User: The target is phage tail tube protein: MPQPIVINGVTMPTLKKEGLTITKEKIWSKNTGRAADASMIGDIAGYKYKLQCQWPPLSRSEAAIIDAAVTPAFFNVTFLDPGSNARITRMFYAGTPTYPVYSYANGTKTYQGVAVDLIEK

The starting minibinder is: QVSEAELVATGREVLEELLAEEPPDESPEEFRESVFRAVERRFREQGKTVPELYAPGHPGFARFLSLAANQ

Predicted complex (target, then binder):
Amino acid sequence: MPQPIVINGVTMPTLKKEGLTITKEKIWSKNTGRAADASMIGDIAGYKYKLQCQWPPLSRSEAAIIDAAVTPAFFNVTFLDPGSNARITRMFYAGTPTYPVYSYANGTKTYQGVAVDLIEK
Amino acid sequence: QVSEAELVATGREVLEELLAEEPPDESPEEFRESVFRAVERRFREQGKTVPELYAPGHPGFARFLSLAANQ
Repeated sequence: MPQPIVINGVTMPTLKKEGLTITKEKIWSKNTGRAADASMIGDIAGYKYKLQCQWPPLSRSEAAIIDAAVTPAFFNVTFLDPGSNARITRMFYAGTPTYPVYSYANGTKTYQGVAVDLIEK
Repeated sequence: QVSEAELVATGREVLEELLAEEPPDESPEEFRESVFRAVERRFREQGKTVPELYAPGHPGFARFLSLAANQ
């Protein structure tokens, strides 16, 4: 079982197979620029993560848990960092979540194609 | 003030009741707000206040909902 994403200590529903894309963006310092010979100089200020999350079909309760977890302006997300091969925790905010309705019939998964992007603060 | 154990127990009852009904046309936000309002109303009738930590938009709300849904 792949490790789940944890938000503020709350384990999220299991992402679908291949449903997590981790982007690690290099952030250059303000002192980055060009030297007299046009070569680039500067220091890396750090890295910022983006997590693109997609879920398998979800119940009303499962979708509500995700929505509740990402509704605060900022929140801590724990995920497996490919760079360190360790679980790390960083502070994120959410893009607009999507909850495509499949069916409201009892006994089915209500939402199909639930997705949210998490962007490091 | 209401304890987390009290909140979760009442939340479980509310979830069972709402999930047993044919769901209306609703968003996940509308559903979770309905859960919280029903729980808050039950405690208010007992003269108890649900801590702000567990209100919608606060980090404790997702914890409450997860605990109530997962027993």

All structures and binding outcomes here are predictions from modelled interfaces, not measurements.

The first trial combines L18->W and P23->Q. Binder L18, in helix 1, grazes target R60, while loop residue P23 rests against target R60 and Y104. Does the pair compromise binding relative to the start?

Expert: Yes, predicted binding is far worse, and the variant has no reliable pose. Larger side chains may crowd target R60, but neither change can be blamed alone. The start remains the running best.

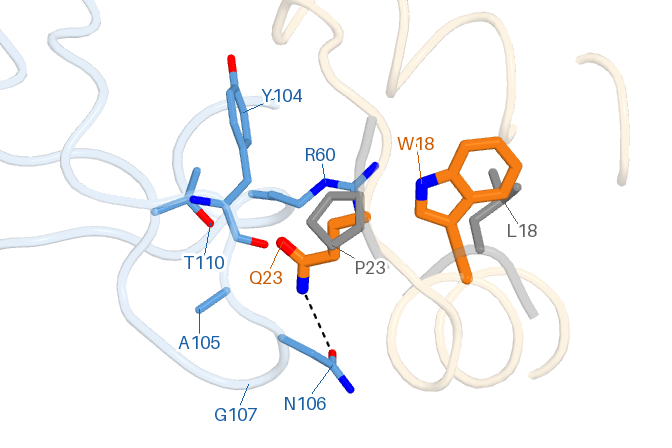
L18->W and P23->Q near target R60 and Y104, with old side chains gray, new ones orange and target residues blue. Each close-up shows one of several predicted models, with close polar atoms joined by dashes; the description keeps to bonds found in a majority of the models.

User: Binder F61, in helix 3, lies against target A68. Is F61->K expected to keep, gain or lose binding?

Expert: It is likely to lose binding, and its placement becomes uncertain. A charged lysine probably covers the alanine's methyl group less well than a nonpolar ring does.

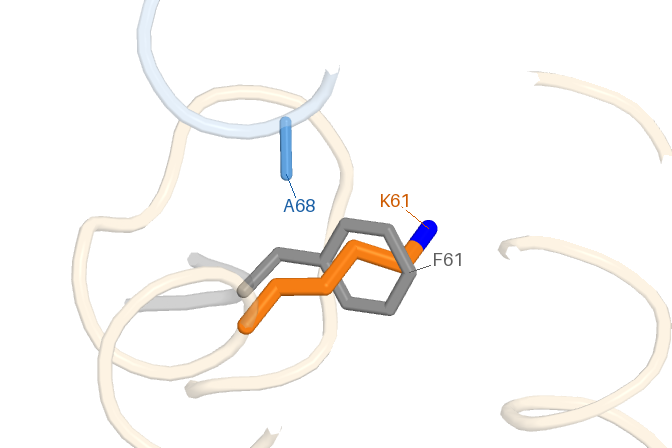
F61->K beside target A68.

User: Binder F31, in helix 2, sits against target R60, S61 and A64. Would F31->Y make the design bind any differently?

Expert: Yes, far more weakly in the prediction, with no dependable pose. Tyrosine adds only a hydroxyl, suggesting that this site lacks the room or a hydrogen-bond partner for it.

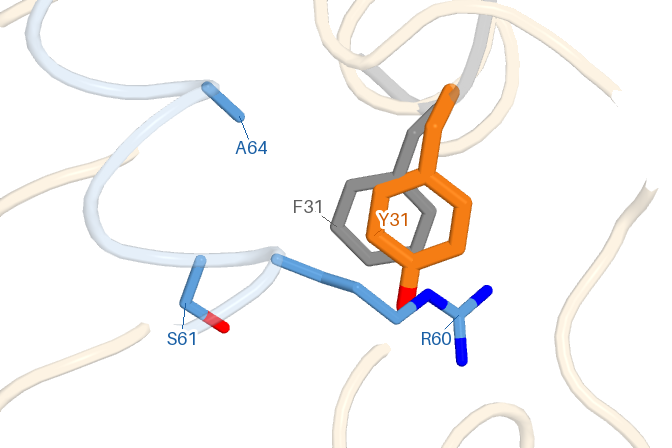
F31->Y laid onto the earlier pose, with target R60, S61 and A64.

User: Binder P23 contacts target R60 and Y104, while H58, in another loop, has no consistent contact. If we introduce P23->E and H58->S, should we expect improvement?

Expert: No, expect a decline. No trustworthy pose emerges, so the contacts cannot say which change is responsible.

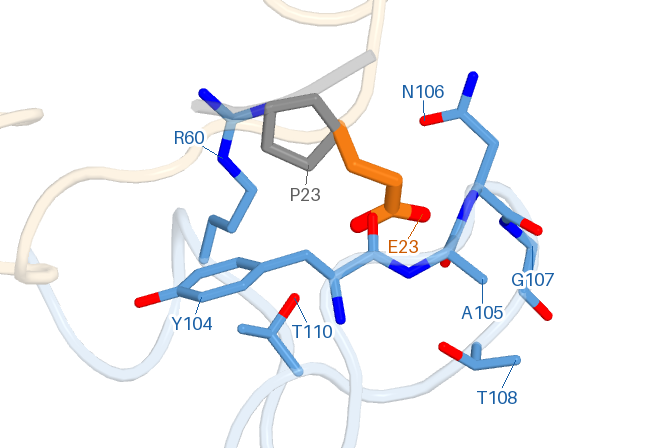
P23->E laid onto the earlier pose, near target R60, Y104 and N106.

User: Binder A62, in helix 3, meets target A68 and A69. Does A62->E compromise binding?

Expert: Yes, it is predicted to compromise it severely, leaving the pose unresolved. Alanines let helices approach closely, and a long, charged glutamate probably fits poorly between them.

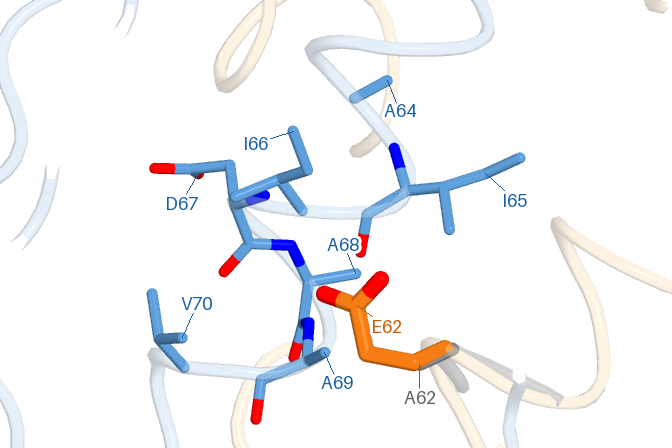
A62->E laid onto the earlier pose, near target A68 and A69.

User: Binder R32, in helix 2, lies along target A64, D67 and A68, forming a salt bridge with D67 and a hydrogen bond to target T71. Should R32->E keep, gain or lose binding?

Expert: It is likely to lose a great deal, and no clear binding mode remains. The charge reversal presumably turns attraction to target D67 into repulsion.

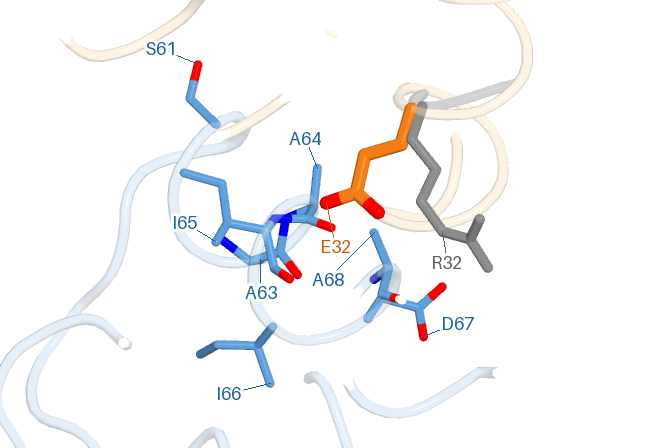
R32->E laid onto the earlier pose, near target A64, D67 and A68.

User: Would P23->S alone, replacing the proline against target R60 and Y104, alter binding?

Expert: Yes, predicted binding is stronger, making this the running best. Serine only brushes those two residues, and binder D25 stops resting on target Y104, but binder E21 gains a backbone hydrogen bond to target R60. A small residue free of proline's ring may let the loop settle more favorably.

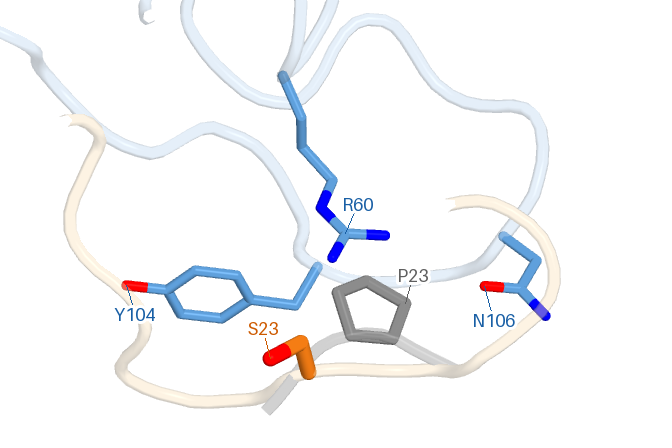
P23->S with target R60, Y104 and N106.

User: Binder L19, in helix 1, leans on target R60. Loop residue E26 forms a salt bridge with that arginine and backbone hydrogen bonds to target Y104 and Y111. If we add L19->W and E26->D, should the binder improve?

Expert: No, expect a steep decline. Binder W19 hydrogen-bonds to target S61, and D26 keeps the links to target R60 and Y111 but not Y104. Binder E21 also loses its bond to target R60, and binder F31 its contact with target A64. The bulky ring, the shorter acid or both may distort this region.

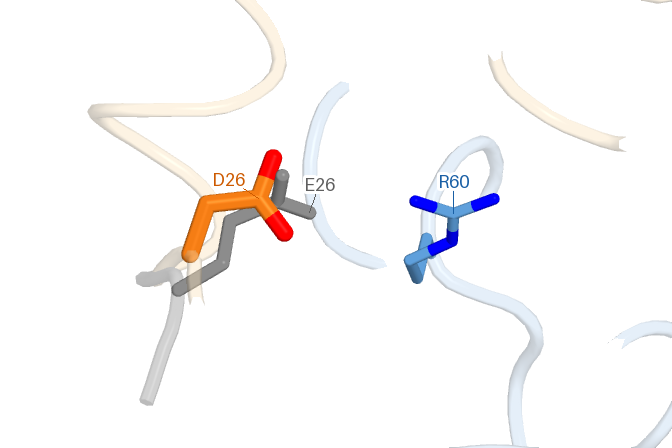
E26->D beside target R60.

User: Binder A20, in helix 1, makes a backbone hydrogen bond to target N106. Does A20->E compromise binding relative to the running best?

Expert: Yes, predicted binding falls sharply, with no reliable placement. Glutamate could in principle make the same backbone bond, so that contact does not explain the loss.

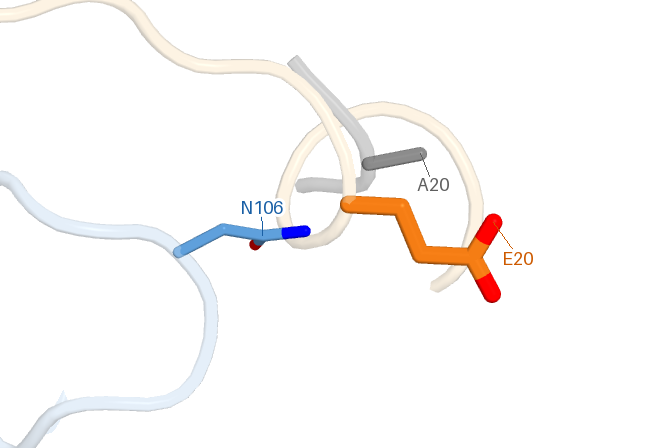
A20->E beside target N106.

User: Is A62->G, which removes the binder's methyl group facing target A68 and A69, expected to keep, gain or lose binding?

Expert: A large loss is likely, and the pose is uncertain. Glycine offers less packing surface and may loosen helix 3. Together with the glutamate result, this suggests a need for a small nonpolar side chain.

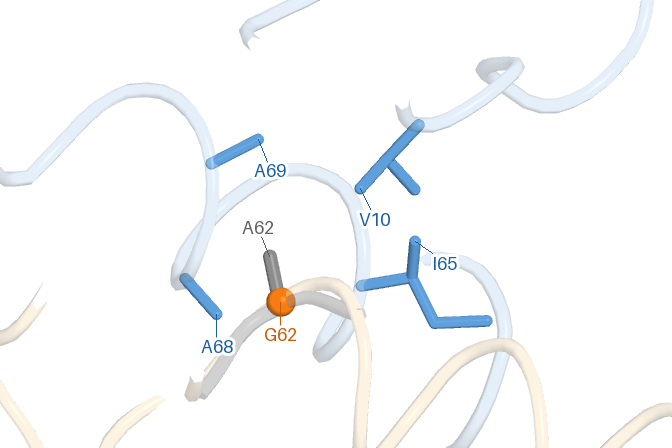
A62->G laid onto the earlier pose, with target I65, A68 and A69.

User: Would F31->W, enlarging the ring against target R60, S61 and A64, make any difference?

Expert: Yes, modelled binding is much weaker, without a convincing pose. Both tyrosine and tryptophan fare badly, so the space appears to fit phenylalanine with little to spare.

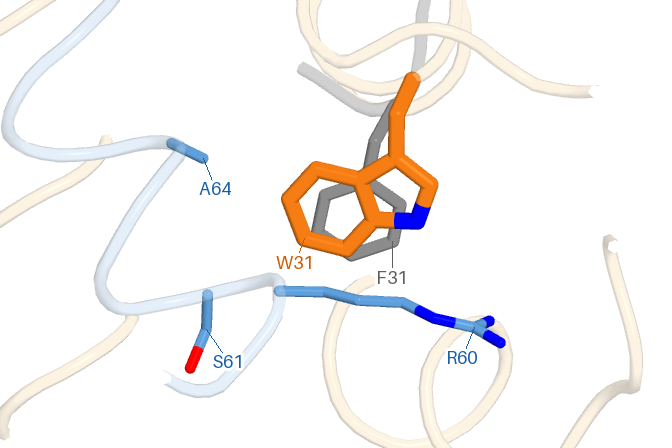
F31->W with target R60, S61 and A64.

User: Binder S27, just before helix 2, lightly touches target Y111. If we introduce S27->T, should we expect improvement?

Expert: Yes, improvement is expected, and T27 joins S23 in the running best. Its contact with target Y111 stays marginal and does not explain the gain. The branched side chain might steady the entry into the helix.

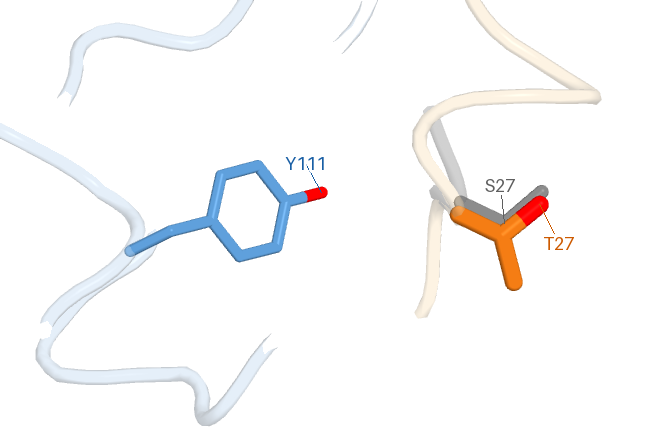
S27->T beside target Y111.

User: Binder P28 begins helix 2, nestled among target A63, D67, Y99 and Y111. Does P28->G compromise binding?

Expert: Yes, the predicted loss is large, and the binder has no well-defined position. Glycine removes both the ring that fills this partly aromatic patch and its backbone restraint, and either could matter.

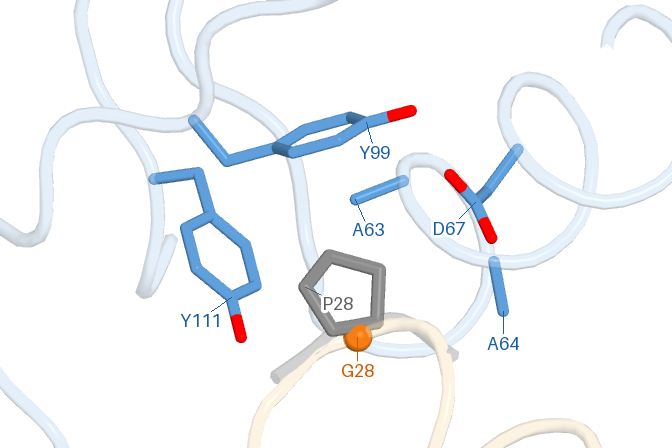
P28->G laid onto the earlier pose, with target A63, D67, Y99 and Y111.

User: Binder S66, in helix 3, contacts target I65. Should S66->Y keep, gain or lose binding?

Expert: It is likely to lose heavily. The binder shifts on the target, and Y66 finds no lasting contact. The ring is probably too large for the original arrangement, even beside a hydrophobic isoleucine.

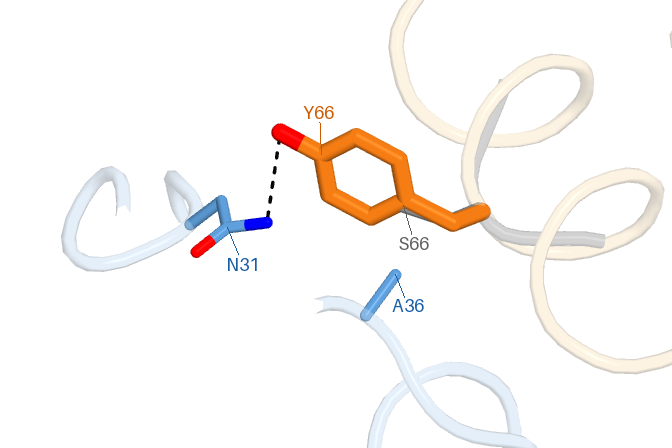
S66->Y with the earlier binder laid onto the variant's pose, near target N31 and A36.

User: In the binder's loop, E22 skims target Y104, A105 and N106, and S23 skims target R60 and Y104. Would E22->P with S23->G bind any differently?

Expert: No, predicted binding is essentially the same, so the running best stays. Binder P22 grazes target R60, Y104 and N106. Binder G23 forms a backbone-to-backbone hydrogen bond with target Y104, and binder D25 rests on that tyrosine again. Glycine's flexibility may offset the added contacts.

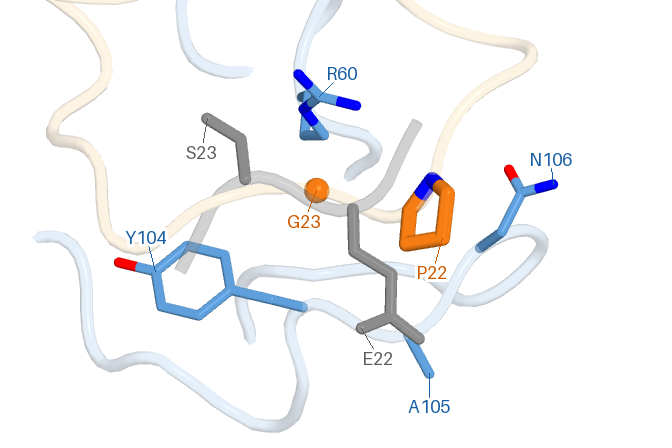
E22->P and S23->G with target R60, Y104, A105 and N106.

User: Binder G57, in the loop before helix 3, just reaches target P72. If we introduce G57->N, should the binder improve?

Expert: Yes, a gain is expected, and the change is carried forward. Asparagine only brushes target T71 and P72, but binder P59 now sits against P72. The benefit may be indirect, through repositioning the start of helix 3.

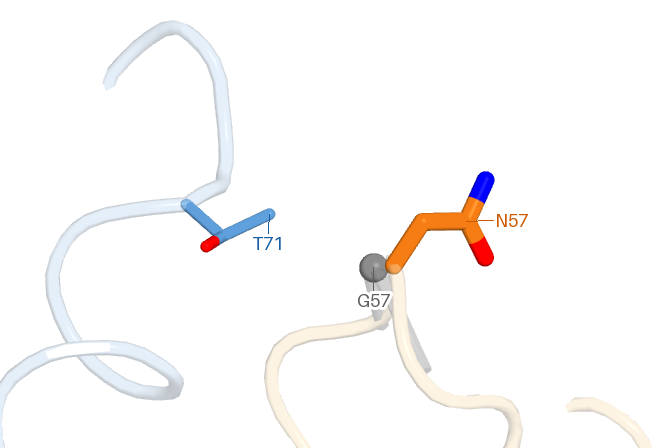
G57->N beside target T71.

User: Binder E26 has its salt bridge to target R60 and backbone bonds to target Y104 and Y111. Does E26->R compromise binding?

Expert: Yes, computed binding is far worse, with no credible pose. A positive charge facing target R60 probably replaces the salt bridge with repulsion.

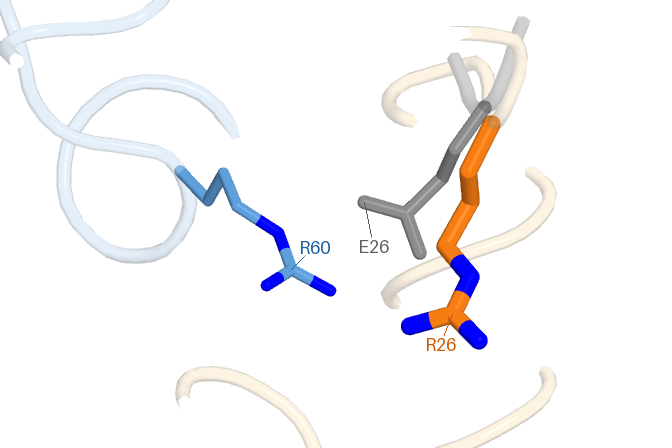
E26->R laid onto the earlier pose, beside target R60.

User: Neither binder E33, in helix 2, nor loop residue A55 consistently touches the target. Is E33->R with A55->G expected to keep, gain or lose binding?

Expert: It is likely to gain binding, and both changes enter the running best. Neither new residue makes a stable target contact, so the contacts do not explain the gain, and neither change can take the credit alone.

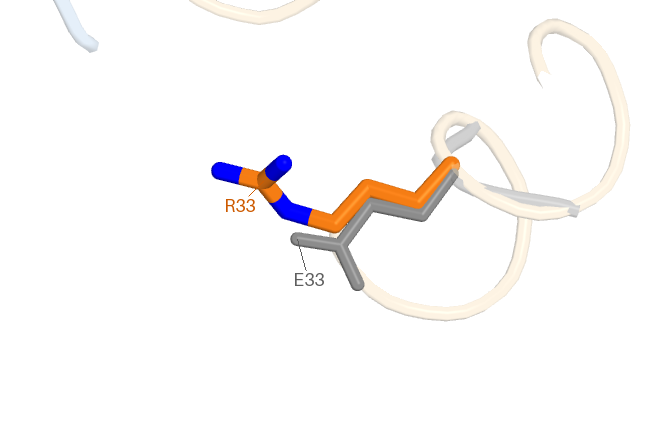
E33->R, with no target residue close enough to draw.

User: Which design is best overall, and what does this target want from a binder?

Expert: The best carries P23->S, S27->T, E33->R, A55->G and G57->N. It is predicted to bind far better than the start, with a confidently modelled interface: QVSEAELVATGREVLEELLAEESPDETPEEFRRSVFRAVERRFREQGKTVPELYGPNHPGFARFLSLAANQ

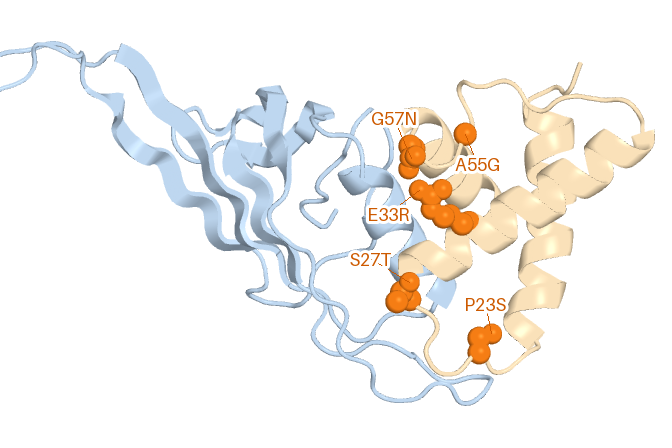
The final complex, with the target pale blue, the binder pale orange and side chains that differ from the start as orange spheres.

The predictions favor a close fit to the target's alanine-rich helix. On the binder, that means a rigid proline at 28, phenylalanine rather than a larger ring at 31, a nonpolar ring at 61, alanine at 62 and a small residue at 66. Binder L65, never varied, covers target A64 and I65.

They also favor complementary charges, with binder E26 facing target R60 and binder R32 facing target D67. The binder's stretch from 18 to 26 adds backbone hydrogen bonds to target R60, Y104, N106 and Y111. It benefits from serine at 23, which hydrogen-bonds to target R60 in the final model. At the edges of the interface, binder T27 and N57 help despite little direct contact.

The predictions argue against reversing either charge, putting charge at binder positions 61 or 62, adding bulk at 31 or 66, or trimming 28 or 62 to glycine.